User: Which surface of the target, a bacterial YgjP-like metallopeptidase domain-containing protein, does this nanobody cover?

Target: MSEVNSKNRFKQRVHEWAEKLDVQVVWLGVRPMKNKWASCSTEGHLNFNTELLDMDEPVWDYVIVHELLHFSVPNHGKLWKSLMRAHLGEYEACEKELRQKVQNKI

Starting nanobody: QLQLVESGGGLVQAGGSLRLSCTASGSSRHMGWFRQGPGKEREFVAYITVRTGSTYYADSVKGRFTISRDNAKNTLYLQMNSLKSEDTAVYYCAASRGPLFTALVWGKGTRVTVSS

This is the structural model for those sequences.
């Protein structure tokens, strides 16, 4: 019940961002994933790690925007960083936290 | 075919203001401004999502520049206030019909020079 509610809230947040950015989401899944938080295809298929459901909304927003921008900017260069800050403000703390959690799991 | 024509560039003193316009000949989903300063790579300035009106800005211009769009005229604007010498650049209008920044159509640019 509460996990189903958290999963629905997360999916709703994904659609809220997709609406704001006018990005089409063809498929949206939340499932266990190994060594990554999310993935996306060029056809609009998104998957997110169930472990995100226990995290705060700023972390959700970071991962969601990160994946939605992959439709547009495939690398993490200067343009990517500028767009991340334009959408989220200071995002680097969230990025660092998530990177450490992946490394600690390995 | 989507075409973009910029106007409004010129010479302005530091601290001054200038408004750029970009008229589009067709529809698009995202419109924005980029700029290229002397000896620099082209960089993102601001964009607007046409359908929702959501706006986003590069850190270097937040609070000083305002992007807006007139739907009836199919015209994008960039109001630039508190201009600095580092804002000197050729400003390009860009638009896409697909996902953000994919298959961008570019204008020819308009030059902005900020004198100190």
């Amino acid at each position: 019940m509460s996990e189903v509610n958290s999963k629905n809230r997360f999916k709703q947040r994904v659609h809220e961002w997709a609406e704001k950015l006018d990005v089409q989401v063809v498929w949206l899944g939340v499932r266990p994933m190994k060594n990554k938080w999310a993935s996306c295809s060029t056809e609009g298929h998104l998957n997110f790690n169930t472990e995100l459901l226990d995290m705060d909304e700023p972390v959700w927003d970071y991962v969601i925007v990160h994946e939605l921008l992959h439709f547009s900017v495939p690398n993490h260069g200067k343009l990517w960083k500028s767009l991340m800050r334009a959408h989220l403000g200071e995002y680097e703390a969230c990025e660092k936290e998530l990177r450490q959690k992946v490394q600690n799991k390995i | 075919q989507l075409q973009l024509v910029e106007s409004g560039g010129g010479l302005v003193q530091a601290g001054g203001s200038l408004r750029l316009s970009c008229t589009a000949s067709g529809s698009s989903r995202h419109m924005g401004w980029f700029r290229q300063g002397p000896g620099k790579e082209r960089e993102f300035v601001a964009y607007i999502t046409v359908r929702t009106g959501s706006t986003y800005y590069a850190d270097s211009v937040k609070g000083r520049f305002t992007i807006s769009r007139d739907n009836a005229k199919n015209t994008l604007y960039l109001q630039m206030n508190s201009l600095k010498s580092e804002d000197t650049a050729v400003y390009y209008c860009a638009a896409s019909r697909g996902p953000l920044f994919t298959a961008l159509v570019w204008g020819k640019g308009t030059r902005v020079t900020v004198s100190s």

Reply: It covers a helix end and the following loop, around target E19 to D22, and a mostly helical patch from F71 to H87. Numbering is sequential along each chain, with no antibody scheme. Every structure, gain, loss and tie here is a computational estimate rather than a measurement.

User: Predict what the binder substitution L100->V does to target engagement.

Reply: Much weaker engagement is predicted. L100 hydrogen-bonds through its backbone to target S72, whereas the valine candidate has no reliable bound arrangement. Valine keeps that backbone, so its shorter nonpolar reach may be the problem.

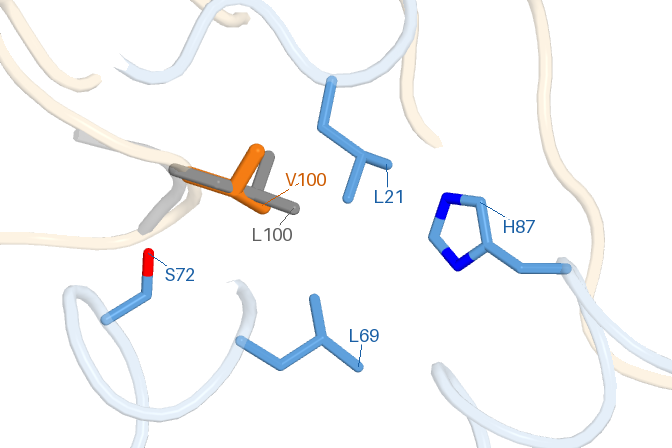
L100->V near target L21, L69, S72 and H87, with the old side chain gray, the new one orange and target residues blue. Each close-up shows one of several predicted models, with close polar atoms joined by dashes; a bond that most other predictions lack is treated as absent in the text.

User: Does H30->R/T52->S bind better or worse than the best design so far?

Reply: Far worse, by prediction. Binder H30 and T52 hydrogen-bond to the backbones of target L21 and K20, respectively. With both replaced, the nanobody cannot be placed with confidence, and neither substitution can be blamed alone.

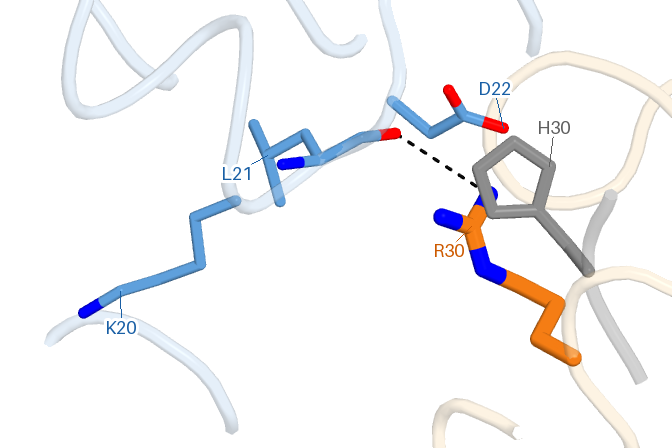
H30->R beside target K20, L21 and D22.

User: Rate T49->V/P99->N as positive, negative or null for affinity.

Reply: Strongly positive in the predictions, and both are carried forward. Binder T49 hydrogen-bonds to the target's K20 backbone and touches D22; valine gives up that bond and rests against L21 and D22, plausibly a better match for the nonpolar leucine. Binder N99 keeps proline's contact with target F71, adding V23 and a hydrogen bond to the Q24 backbone. Elsewhere, binder R51 gains a bond to the target's E19 backbone and T52 settles against K20, while K62 loses its bond to the R85 backbone. This candidate cannot show which substitution earns the credit.

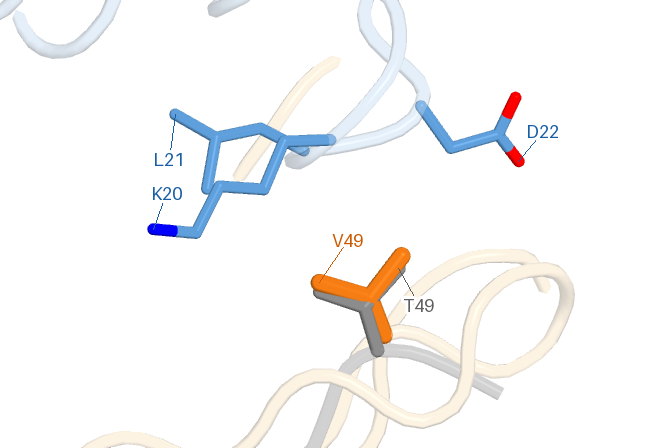
T49->V beside target K20, L21 and D22.

User: What is the consequence of R29->S/F101->Q for engagement?

Reply: It is expected to be much weaker. Binder R29 makes a salt bridge and a hydrogen bond with target D22 and touches Q24, while F101 lies against target L83. No dependable complex emerges, perhaps because of the lost charge, the lost ring or both.

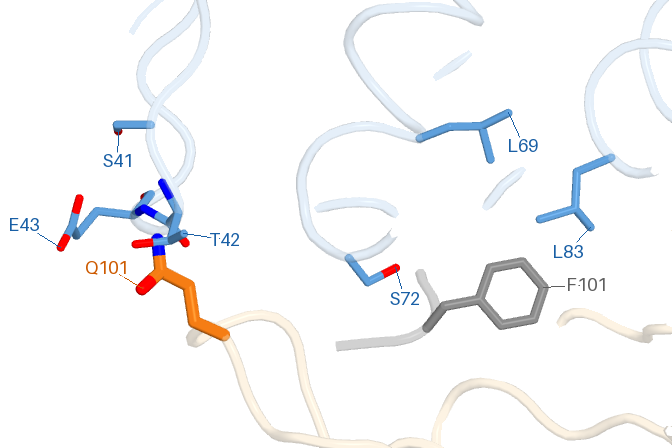
F101->Q laid onto the earlier design's pose, near target L69, S72 and L83.

User: Tell me whether H30->Y leaves binding better or worse.

Reply: Better, as modelled, so Y30 joins the best design so far. Histidine hydrogen-bonds to the backbone of target L21; tyrosine bonds to those of both L21 and D22, so its longer reach seems to suit this helix end. Binder S54 and K62 also gain bonds to the target backbone at K20 and R85, though N99 loses its bond to Q24.

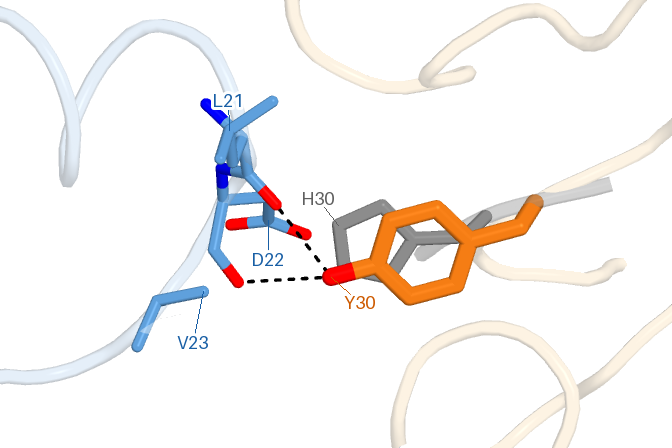
H30->Y beside target L21, D22 and V23.

User: How does Y47->S/F101->L rate for affinity?

Reply: Strongly negative, by prediction. Binder Y47 lies against target L83 and H87 and hydrogen-bonds to H87, while F101 covers target L79 and L83. The candidate has no trustworthy placement. Removing both rings probably leaves this patch poorly covered, though their effects cannot be separated.

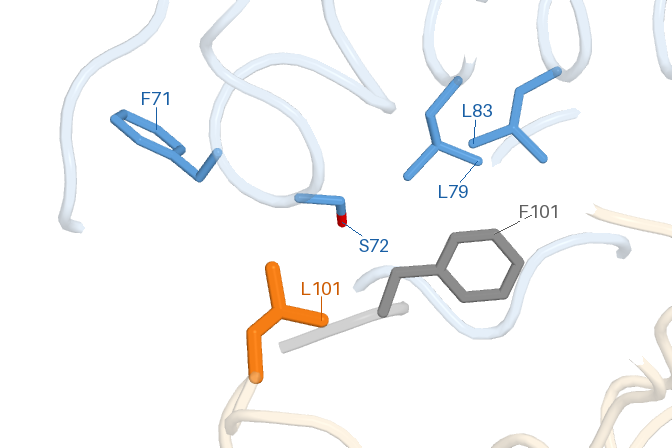
F101->L laid onto the earlier design's pose, near target F71, S72, L79 and L83.

User: Predict engagement with S54->W/L100->Y.

Reply: Weaker engagement is expected. Binder W54 leans on target K20 instead of hydrogen-bonding to its backbone. Y100 touches target L69 and S72 but lacks leucine's backbone bond to S72. The added bulk apparently does not repay the lost bonds.

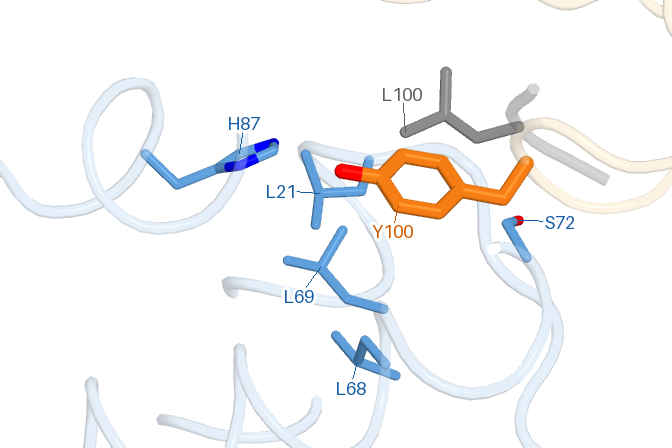
L100->Y among target L21, L68, L69, S72 and H87.

User: Is binding better or worse with V49->L?

Reply: Far worse, as computed. Leucine keeps valine's contact with target L21 and adds D22, and binder N99 gains contact with target F71. However, binder F44 and R51 no longer nestle against target A86 and D22, and T52 loses its bond to the K20 backbone. The larger side chain may displace its neighbours.

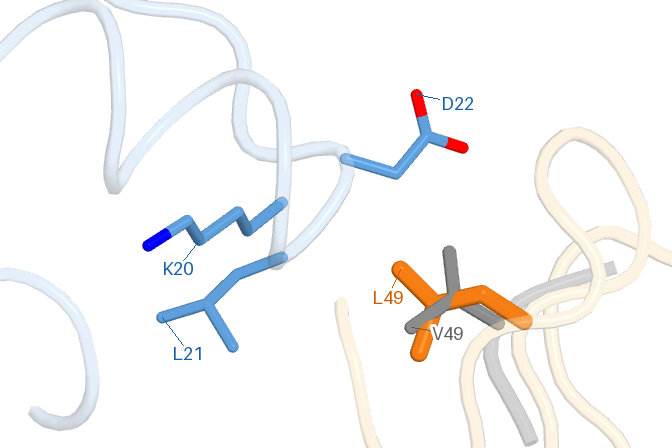
V49->L beside target K20, L21 and D22.

User: Rate the reversal N99->P for affinity.

Reply: Null, by prediction, so N99 stays. Asparagine now only grazes target F71 and S72, and proline grazes S72. This hints that V49 drives the earlier paired gain, although the surrounding design has changed since.

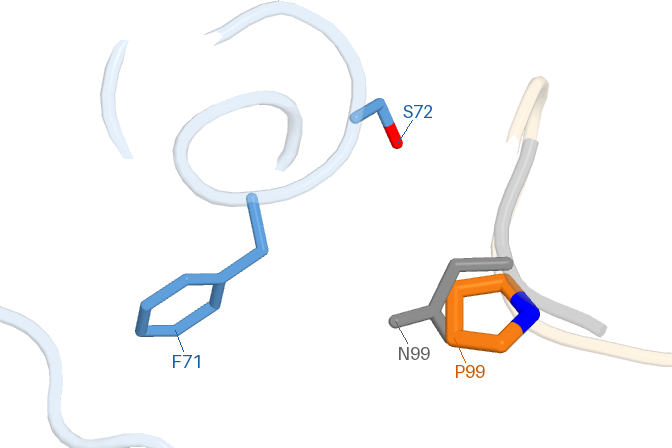
N99->P near target F71 and S72.

User: What does R51->E do to engagement?

Reply: It is predicted to weaken greatly. Binder R51 forms salt bridges with target E19 and D22. Glutamate still touches D22 but makes neither bridge, and probably repels the acidic pair.

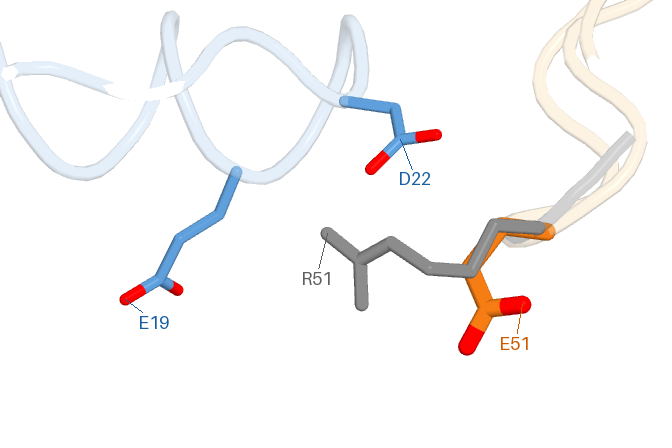
R51->E beside target E19 and D22.

User: Does Y47->F leave binding better or worse?

Reply: Far worse, in the predictions. Tyrosine contacts target L83 and H87, whereas the phenylalanine candidate finds no convincing bound position. Only the hydroxyl is removed, which suggests that its hydrogen bond to H87 matters.

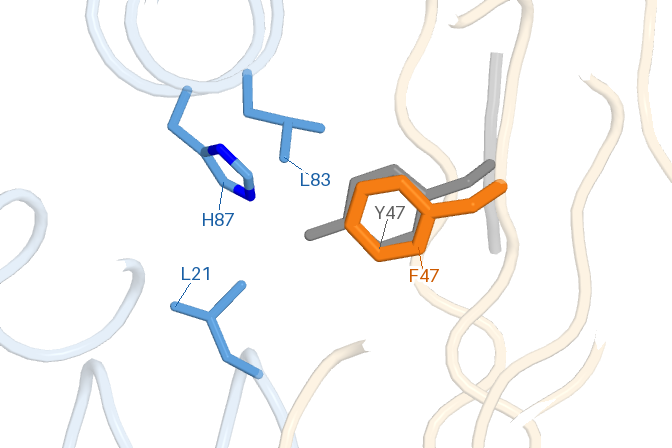
Y47->F near target L21, L83 and H87.

User: Is V49->I positive, negative or null for affinity?

Reply: Strongly negative, as modelled. Isoleucine touches target L21 as valine does, but binder S54 loses its bond to the target's K20 backbone, while N99 gains one to the F71 backbone. Together with the leucine result, this suggests little room for an extra carbon.

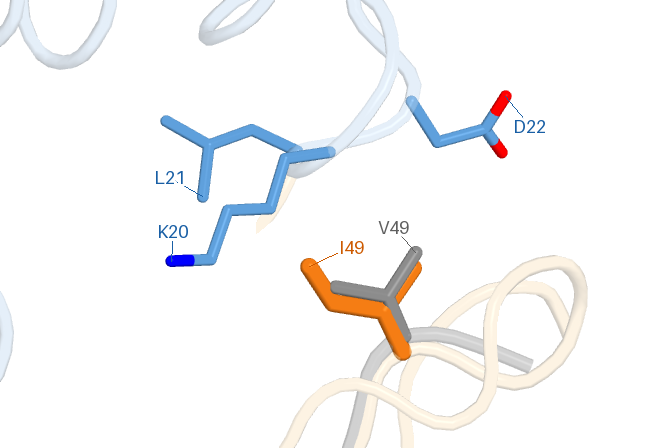
V49->I beside target K20, L21 and D22.

User: Predict the consequence of R97->E.

Reply: Essentially no change in engagement is expected, and R97 stays. Neither side chain makes lasting contact with the target, which probably explains why reversing this charge is tolerated.

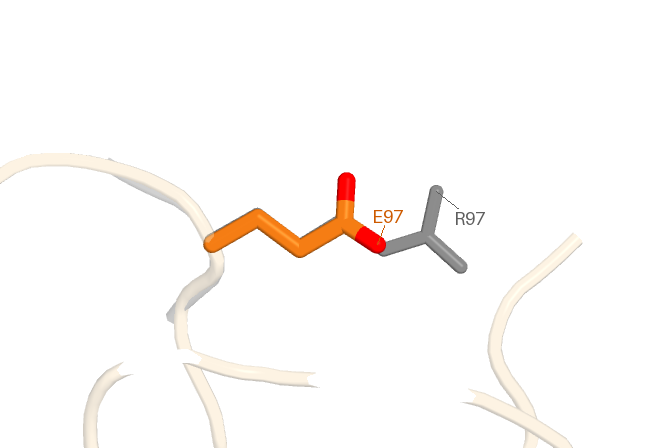
R97->E, with no target residue close enough to be drawn.

User: Tell me whether Y56->L binds better or worse.

Reply: Far worse, by prediction. Binder Y56 touches target L21, A86 and H87, spanning both parts of the site. With leucine the nanobody's placement becomes uncertain, perhaps because only a broader side chain can bridge them.

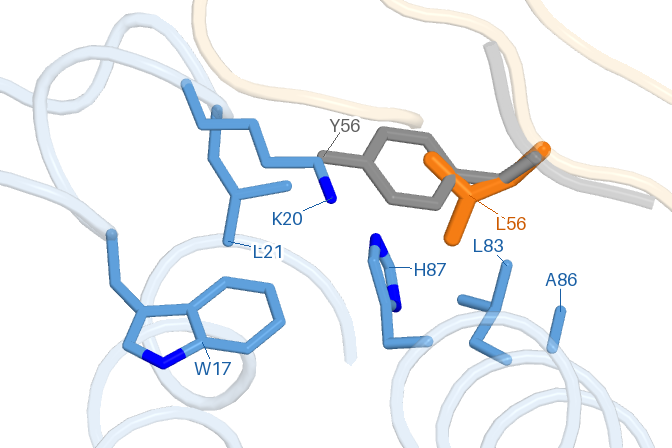
Y56->L among target W17, K20, L21, L83, A86 and H87.

User: Rate R51->Y/L100->H for affinity.

Reply: Strongly negative, as computed. Binder Y51 merely brushes target D22, without arginine's salt bridges to E19 and D22. H100 touches target S72 but loses the backbone hydrogen bond, and binder T52 no longer rests against target K20. The lost charge is a plausible cause, but either substitution could contribute.

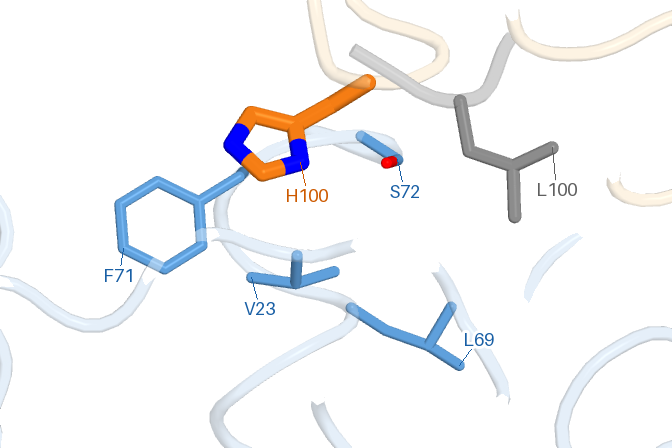
L100->H near target V23, L69, F71 and S72.

User: What happens to engagement with T52->S/L100->I?

Reply: About the same engagement is predicted, so neither is kept. Binder S52 preserves threonine's contact and hydrogen bond with target K20. I100 keeps the backbone bond to target S72 and adds contact with L21 and L69. Binder V49 gains contact with target K20 and D22, but R51 loses its E19 salt bridge and S54 its bond to K20, so gains and losses may cancel.

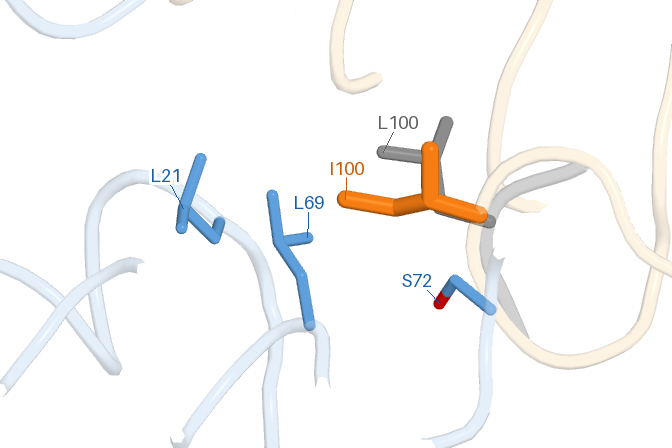
L100->I near target L21, L69 and S72.

User: Which design is best overall?

Reply: The one carrying H30->Y/T49->V/P99->N, which has a confidently modelled interface and is predicted to bind far better than the start.

Final nanobody: QLQLVESGGGLVQAGGSLRLSCTASGSSRYMGWFRQGPGKEREFVAYIVVRTGSTYYADSVKGRFTISRDNAKNTLYLQMNSLKSEDTAVYYCAASRGNLFTALVWGKGTRVTVSS

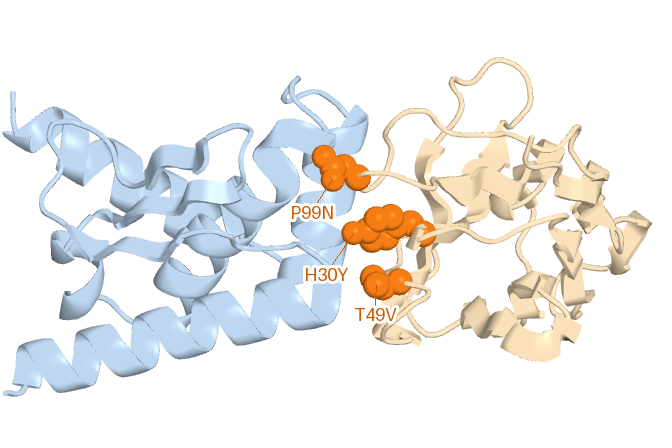
The whole final complex, with the target pale blue, the binder pale orange and side chains that differ from the start as orange spheres.

User: What does this target want from a binder?

Reply: Around target E19 to D22, the predictions favor positive charge and hydrogen bonds to the backbone. Binder R51 and R29 meet the acids, while Y30, T52 and S54 offer hydroxyls. Position 49 does best with a small nonpolar valine against target L21.

Over target L79 to H87, they favor aromatic rings at binder F44, Y47, Y56 and F101, including the Y47 hydroxyl. Binder E41 and D59 add salt bridges to target K78 and R85, though these two and F44 are untested. Position 100 suits leucine, or possibly isoleucine, with its backbone bond to target S72 intact. Positions 97 and 99 tolerate the substitutions tried.

The predictions argue against an acid at binder position 51, anything larger than valine at 49, valine at 100, and trimming the tyrosines at 47 or 56.